Q: The target is the ferritin-like metal-binding protein YciE from Rhodospira, or possibly one domain of it: MAHALEQSSAPVADYGYLEALTRQHRQVDEIRALFKEHTDQTAALIRNTSTDFRTVAQSCLERCNAGETVESDVLDALVDGITTWESTLSQDQDELARALDIAEQAAREENPAVLPVLAEAGRELAGINTENAEICRDARWTLMAVRARCQPGAPVGPIQGQPMDLDAYERSLG

The starting binder is a nanobody, numbered sequentially along its chain: QVQLQESGGGLVQAGGSLRLSCAASGNFFGILIMGWYRQAPGKEREFVAAIDIAGDTEYADSVKGRFTISRDNAKNTVYLQMNSLKPEDTAVYYCASFRRIYWGQGTQVTVSS

Folding the sequences together gives this model.
């Protein structure tokens, strides 16, 4: 677990395309379309990861509400994973800022018409990080609530008067 | 960032059973939710089953009661137990993770009448 989490702290994207496309002999509208293509790919990766954490956190809450226990090692792995993902996003944001500075200098030197398009891409990419920080915060709070209420050995969930045998359920799944 | 390797496909008679496996390696973020999809010749790829790391499952209506998805988190492996197989279940079965961004190469399941 710790080794996999350490390996996943690298930036999400290689932003070298920002400078590379800025230096190309292309019309500005073509560069805008290419920036959008890359931005959409980055956005999908970041949103999908953050949304998966939120989805799994909600699944933990739903199991807890159904009177099932959520294993503490699963909860710990999820909280650690969110923490690593937040660190990865922070490193990605630092990389983006550096890549934008490089691309802006290239644009001023070789292709000033690209500056507004580059600024658009930069704002869009930064907005993705802000949106996903909120998703991660929500997921973490959900997991903390589950941890507080539904650790192994705790009473069956507060909404039901009958306990559920989580071990039998897991065996039936394989 | 995630590698997926399916196994367990083959030829089976109607009413028979098969168990597919999907071993995952790589990024923890890519294995939070894993699933199976299938594609018959000339048809669109369709959802079969999914399971998340907490054990919560979802099934397509066409396989409910016959297929069971499970996972072993220690091995990063997801299983699809397929019972009461029908010729309609004939397809290439794909393991997928991370909202279908990472796919395996597929394993053929053929159900003869």
């Amino acid at each position: 677990m710790a080794h996999a989490l350490e390996q996943s702290s690298a930036p999400v994207a290689d932003y070298g395309y920002l400078e590379a496309l800025t230096r190309q002999h292309r019309q500005v509208d073509e560069i805008r379309a290419l920036f959008k293509e890359h931005t959409d790919q980055t956005a999908a990766l970041i949103r999908n990861t953050s949304t998966d954490f939120r989805t799994v956190a909600q699944s933990c809450l739903e199991r807890c509400n159904a009177g099932e226990t959520v294993e503490s090692d699963v909860l710990d792995a999820l909280v650690d994973g969110i923490t690593t993902w937040e660190s990865t996003l922070s490193q990605d944001q630092d990389e983006l800022a550096r890549a934008l500075d490089i691309a802006e200098q290239a644009a001023r030197e070789e292709n000033p018409a690209v500056l507004p398009v580059l600024a658009e891409a930069g704002r869009e990419l930064a907005g993705i990080n802000t949106e996903n920080a909120e998703i991660c915060r929500d997921a973490r709070w959900t997991l903390m609530a589950v941890r507080a209420r539904c650790q192994p050995g705790a009473p069956v969930g507060p909404i039901q008067g009958q306990p559920m045998d989580l071990d039998a359920y897991e065996r039936s799944l394989g | 960032q995630v590698q997926l390797q399916e196994s367990g496909g083959g030829l089976v008679q109607a009413g028979g059973s098969l168990r597919l496996s999907c071993a995952a390696s790589g990024n923890f973020f890519g294995i939070l939710i894993m699933g199976w999809y299938r594609q018959a010749p000339g048809k669109e790829r369709e959802f079969v089953a999914a399971i998340d790391i907490a054990g919560d499952t979802e099934y397509a209506d066409s396989v409910k009661g016959r297929f069971t998805i499970s996972r072993d988190n220690a091995k990063n492996t997801v299983y699809l137990q397929m019972n009461s197989l029908k010729p309609e279940d004939t397809a290439v079965y794909y393991c997928a993770s991370f909202r279908r961004i990472y796919w395996g190469q597929g394993t053929q399941v053929t159900v003869s009448s």

Where does it sit?

A: It lies against a mostly helical surface. CDR1 covers the target's Phe53 and its neighbors, CDR2 reaches Ser59, Arg63 and Leu78, and CDR3 rests around Asn48. All structures and binding effects here are model predictions, and experiments might disagree.

Q: The binder's Phe29, in CDR1, lies against the target's Thr49, Phe53, Gly81, Thr84 and Trp85. What does F29V do?

A: It ranks worse than the start, with no reliable placement. Valine is probably too short to span this patch.

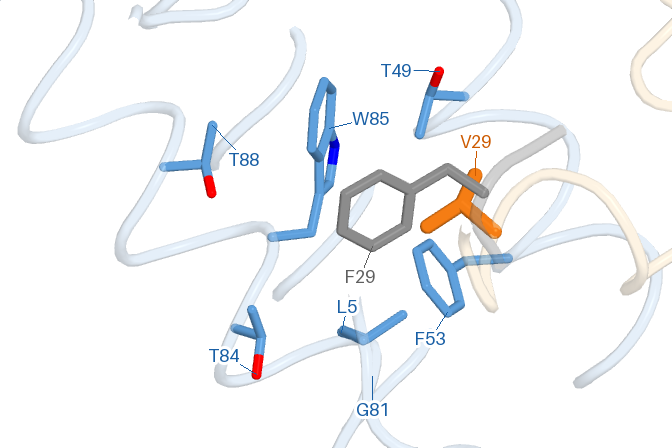
F29V near the target's Phe53 and Trp85, with the old side chain gray, the new one orange and target residues blue. Dashes in these pictures mark polar contacts in a single prediction; the text goes by what most predictions agree on, which may be fewer bonds.

Q: What about F29Y, at the same patch?

A: It is predicted to bind more weakly, and its pose is uncertain. The ring remains, so the added hydroxyl may fit poorly in these largely nonpolar surroundings.

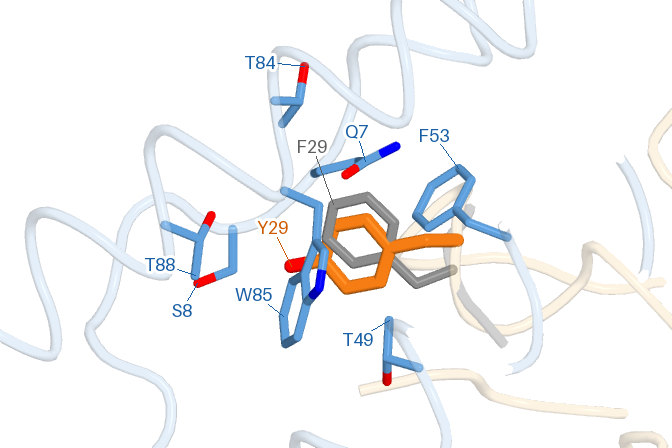
F29Y with the target's Thr49, Phe53 and Trp85.

Q: Ile33, also in CDR1, touches the target's Asp52, Thr55 and Val56. How does I33V fare?

A: It ranks far worse, without a convincing pose. Losing just one carbon may loosen a close fit against the helix.

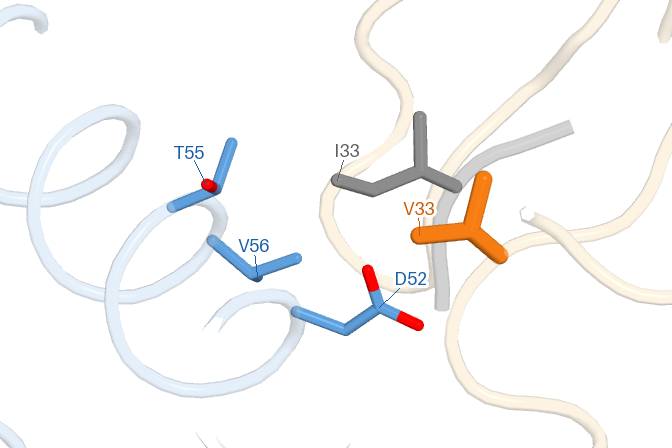
I33V with the target's Asp52, Thr55 and Val56.

Q: And F28D/F29T/D52L?

A: Besides Phe29, this replaces Phe28, which contacts the target's Met1, Leu5, Phe53, Ala77 and Gly81, and the binder's Asp52 in CDR2, which touches Val56 and hydrogen-bonds to Ser59. The variant is predicted to be highly damaging, and no clear pose emerges. Removing two rings and a hydrogen bond could explain that, though no single swap can be blamed.

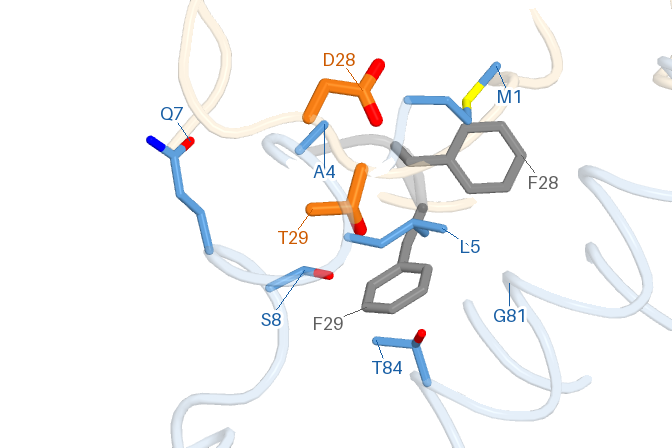
F28D and F29T on the earlier pose, near the target's Leu5, Gly81 and Thr84.

Q: What happens with I33W, against the target's Asp52, Thr55 and Val56?

A: It is predicted to destabilize the complex severely, leaving the placement unclear. Since valine also loses, this spot seems to need isoleucine's particular size and shape.

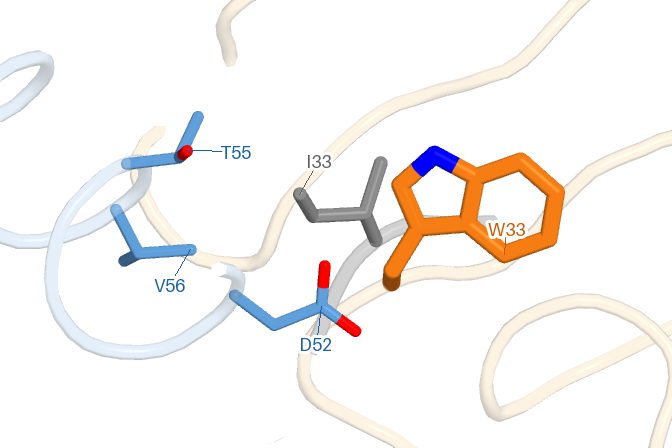
I33W with the target's Asp52, Thr55 and Val56.

Q: Glu58 in CDR2 has no lasting contact, while Phe98 in CDR3 rests on the target's Leu45, Asn48 and Thr49. What about E58D/F98Q?

A: This ranks far better and becomes the best design so far. Asp58 touches the target's Leu166 and hydrogen-bonds to its backbone, Gln98 hydrogen-bonds to Thr49, and the binder's Arg100 now meets Leu173. The new polar bonds plausibly help, but the two swaps share the credit.

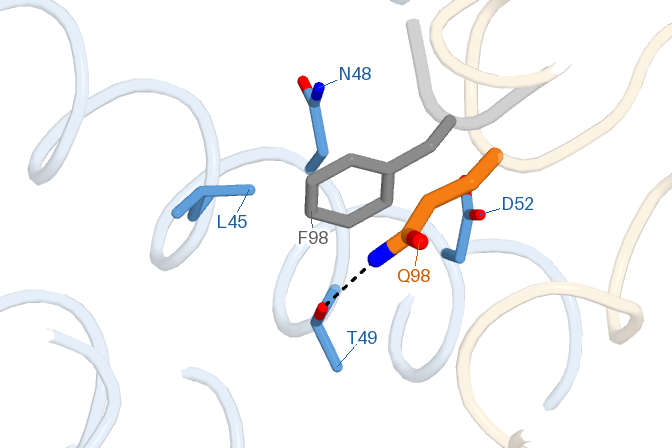
F98Q with the target's Leu45, Asn48 and Thr49.

Q: In that design, Gly26 in CDR1 makes a backbone hydrogen bond with the target's Glu6. What does G26H do?

A: It is predicted to bind much more weakly. His26 has no lasting contact and the nanobody shifts, so Phe28 leaves the target's Leu5, and Ile33 leaves its Asp52 and Thr55. The loop may need a backbone shape that glycine adopts most easily.

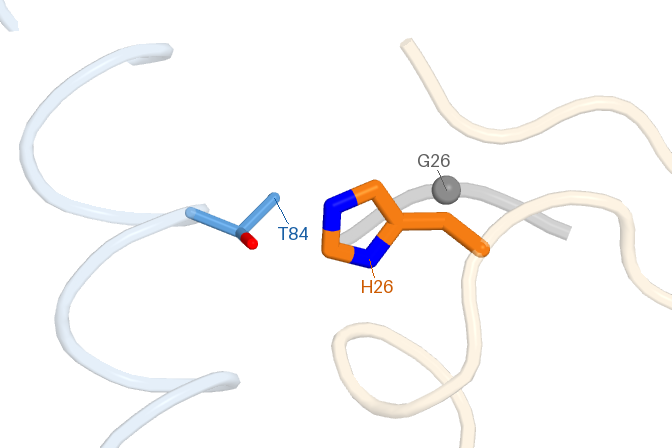
G26H near the target's Thr84, with the old binder laid onto the new pose.

Q: And Q98L, replacing the glutamine bonded to the target's Thr49?

A: It ranks far worse and cannot be placed reliably. Leucine's side chain, like phenylalanine's, cannot hydrogen-bond, which suggests that glutamine's amide matters.

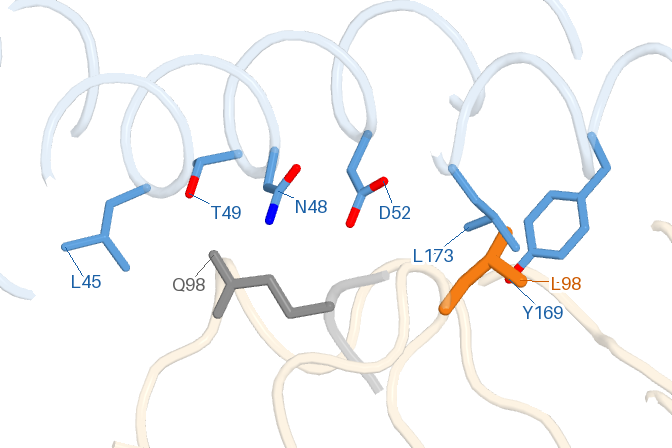
Q98L on the earlier pose, with the target's Leu45, Asn48 and Thr49.

Q: Phe29 still lies against the target's Phe53 and Trp85. How does F29H do?

A: The swap is predicted to be very harmful, with no dependable pose. Histidine's smaller, polar ring probably suits those aromatic neighbors poorly.

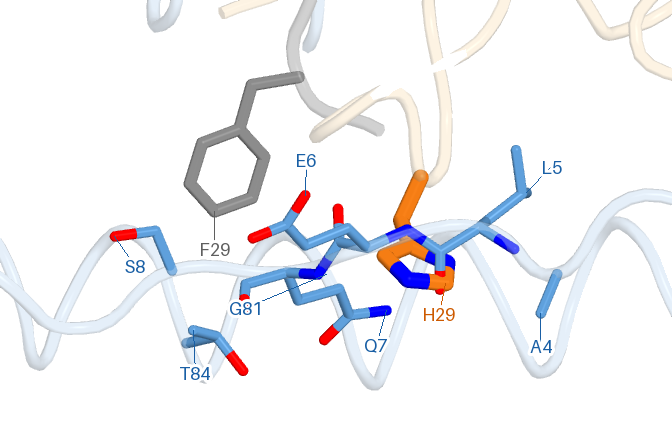
F29H on the earlier pose, near the target's Leu5, Gly81 and Thr84.

Q: And F29S, at that same spot?

A: It ranks far worse, again with uncertain placement. Serine would leave most of the patch uncovered, and the swaps here all point toward a large, nonpolar ring.

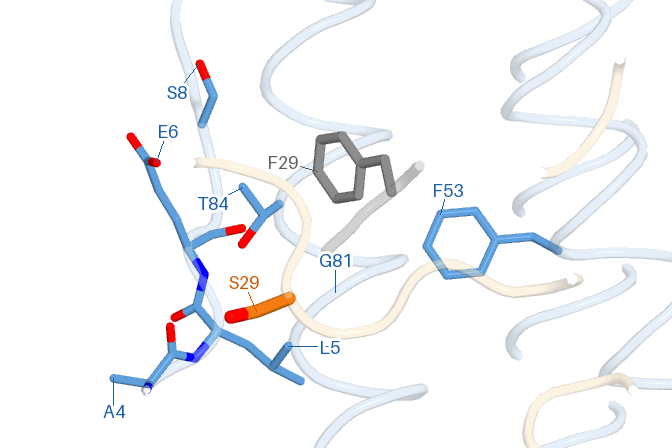
F29S on the earlier pose, near the target's Phe53, Gly81 and Thr84.

Q: What about L32F/D52N/Q98I?

A: Leu32 in CDR1 contacts the target's Asp52 and Phe53, while the binder's Asp52 and Gln98 bond to Ser59 and Thr49. Swapping all three is predicted to destabilize the complex greatly, and the pose is unresolved. Losing the amide at 98 may contribute, as with Q98L, but the effects cannot be separated.

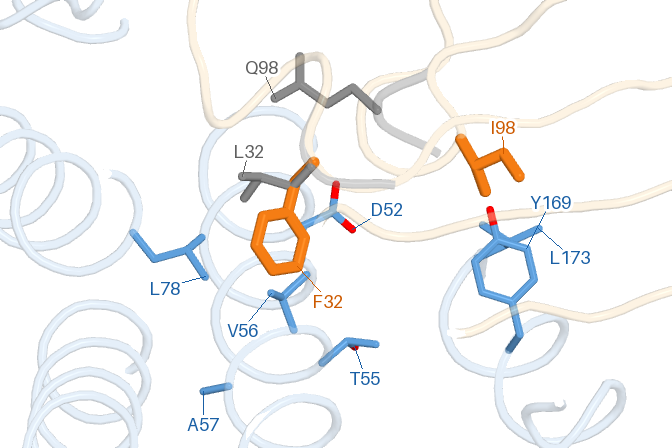
L32F and Q98I on the earlier pose, near the target's Asp52, Val56 and Tyr169.

Q: How does I53V/R99K fare?

A: Ile53 in CDR2 touches the target's Val56 and Leu78. Arg99 in CDR3 touches Asn48, Thr51 and Leu173, hydrogen-bonds to Ser172 and forms a salt bridge with the target's Asp52. The variant ranks worse. Val53 keeps its contacts and adds Val74. Lys99 still meets Asn48 and Leu173 and hydrogen-bonds to Thr51, but loses the salt bridge and the Ser172 bond, the likelier cost.

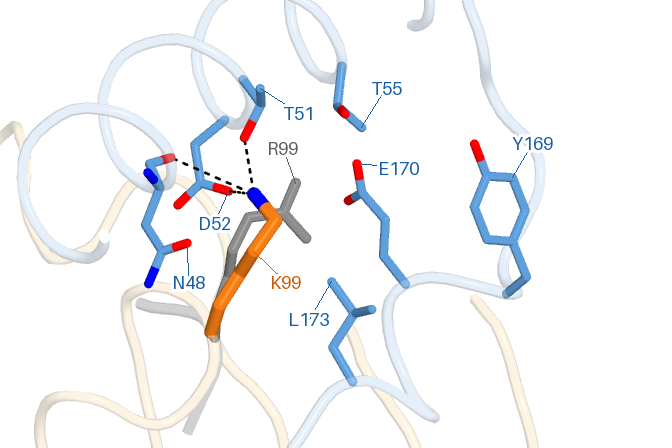
R99K with the target's Asn48, Thr51, Asp52 and Leu173.

Q: And L32F/D52R/I53L?

A: These binder residues meet the target's Asp52 and Phe53, Val56 and Ser59, and Val56 and Leu78, respectively. The combination is predicted to bind far more weakly, with no trustworthy pose. Two larger side chains may crowd the helix, though none of these swaps appears alone.

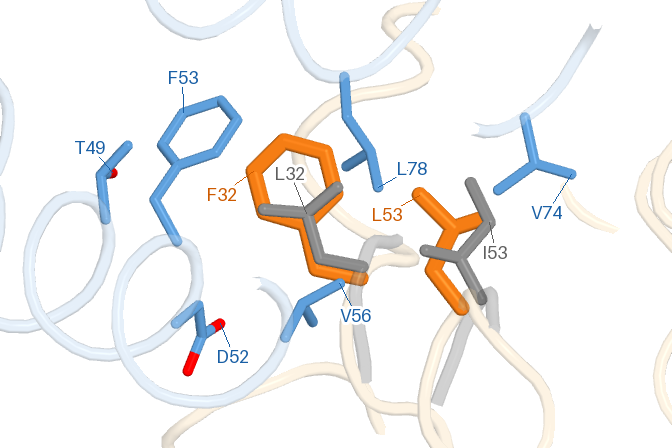
L32F and I53L on the earlier pose, with the target's Phe53, Val56 and Leu78.

Q: F29Y/D58E/Q98N alters the binder's contacts with the Phe53 patch, Leu166 and Thr49. What is the result?

A: It ranks far worse and lacks a settled pose. F29Y already loses on its own, and changing the reach at 58 and 98 may also break both hydrogen bonds.

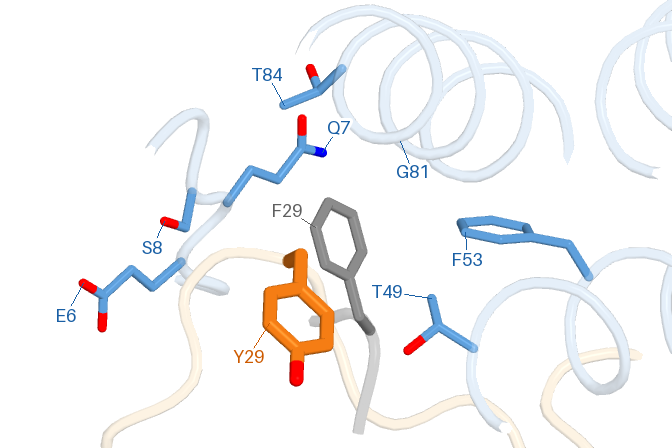
F29Y on the earlier pose, with the target's Thr49, Phe53 and Thr84.

Q: Ala54 in CDR2 hydrogen-bonds through its backbone to the target's Arg63. What does A54V do?

A: It is predicted to bind more tightly and becomes the best design so far. Val54 keeps the bond and also nestles against Arg63, a likely source of the gain. Elsewhere, the binder's Ile101 gains Ala44, Phe28 trades Leu5 for Ala2, and the binder's Asp52 leaves Val56.

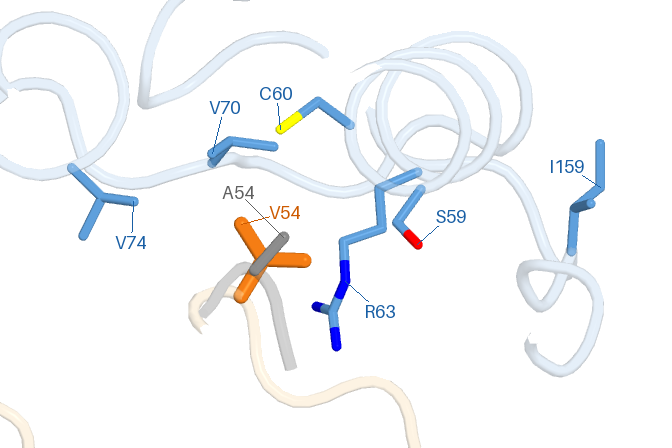
A54V with the target's Ser59, Cys60 and Arg63.

Q: What about I31R/D56S/I101F?

A: Ile31 in CDR1 touches the target's Ala2, Asp56 in CDR2 now forms a salt bridge with Arg63, and Ile101 in CDR3 meets Ala44, Leu45 and Asn48. The variant is predicted to be advantageous and is carried forward. The pose shifts: Arg31 has no lasting contact, Ser56 hydrogen-bonds to Ser59, and Phe101 covers Gln41, Ala44 and Leu45. Val54 also gains Cys60, while Phe28 loses Ala2. Better packing may outweigh the lost salt bridge, but no swap is isolated.

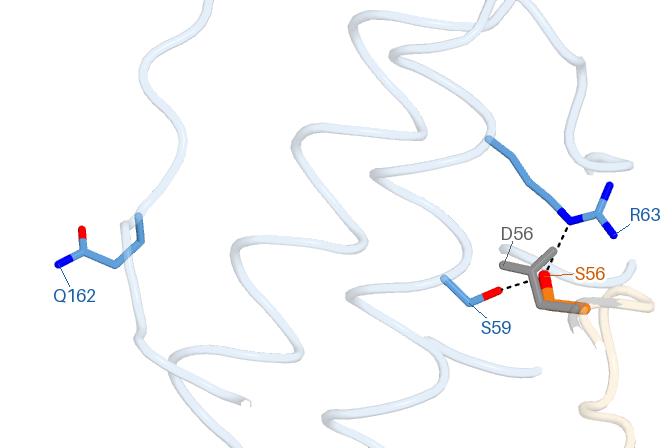
D56S with the target's Ser59, Arg63 and Gln162.

Q: The binder's Gly55 only grazes the target's Arg63, Ser56 bonds to Ser59, and Phe101 covers Gln41, Ala44 and Leu45. How does G55A/S56N/F101L do?

A: It ranks worse. Ala55 touches the target's Ile159 and makes a backbone bond with Gly161, and Asn56 bonds to Ser59 and Arg63 while touching Gln162. Leu101 retains only Leu45. That smaller footprint may be the cost, since the added contacts do not explain the decline.

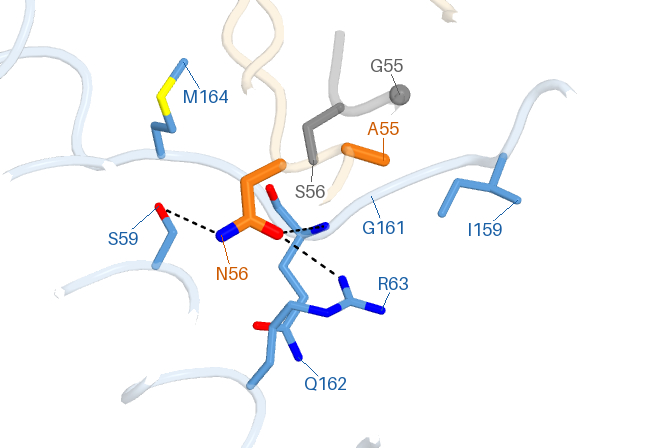
G55A and S56N with the target's Ser59, Arg63, Ile159 and Gly161.

Q: Which design is best overall?

A: The one carrying I31R/A54V/D56S/E58D/F98Q/I101F, which ranks far better than the start and has a confidently predicted interface: QVQLQESGGGLVQAGGSLRLSCAASGNFFGRLIMGWYRQAPGKEREFVAAIDIVGSTDYADSVKGRFTISRDNAKNTVYLQMNSLKPEDTAVYYCASQRRFYWGQGTQVTVSS

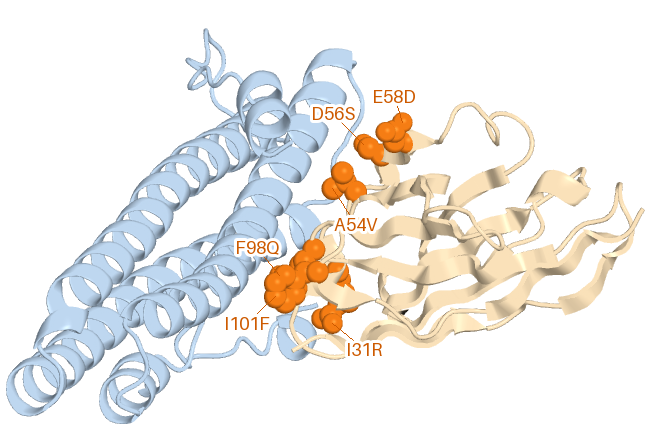
The final complex, with the target pale blue, the binder pale orange and side chains that differ from the start as orange spheres.

Q: What does this target want from a binder?

A: The predictions favor a hydrophobic CDR1. Phe28, Phe29 and Leu32 surround the target's Phe53, with Phe29 also reaching Trp85, and Ile33 fits against Thr55 and Val56.

In CDR2, they favor branched nonpolar side chains, Ile53 against Val56, Val74 and Leu78 and Val54 against Cys60 and Arg63, with the binder's short, polar Asp52 and Ser56 bonding to Ser59. In CDR3, they favor Gln98 bonding to Asn48 and Thr49, Arg99 along Asn48 and Thr51, and an aromatic ring at 101 over Gln41, Ala44 and Leu45.

The clearest things to avoid are a smaller or more polar residue at 29, resizing Ile33, histidine in place of Gly26 and a nonpolar side chain at 98. Preferences seen only in combined swaps are less certain, particularly for Arg31 and Asp58, which have no lasting target contact in the final model.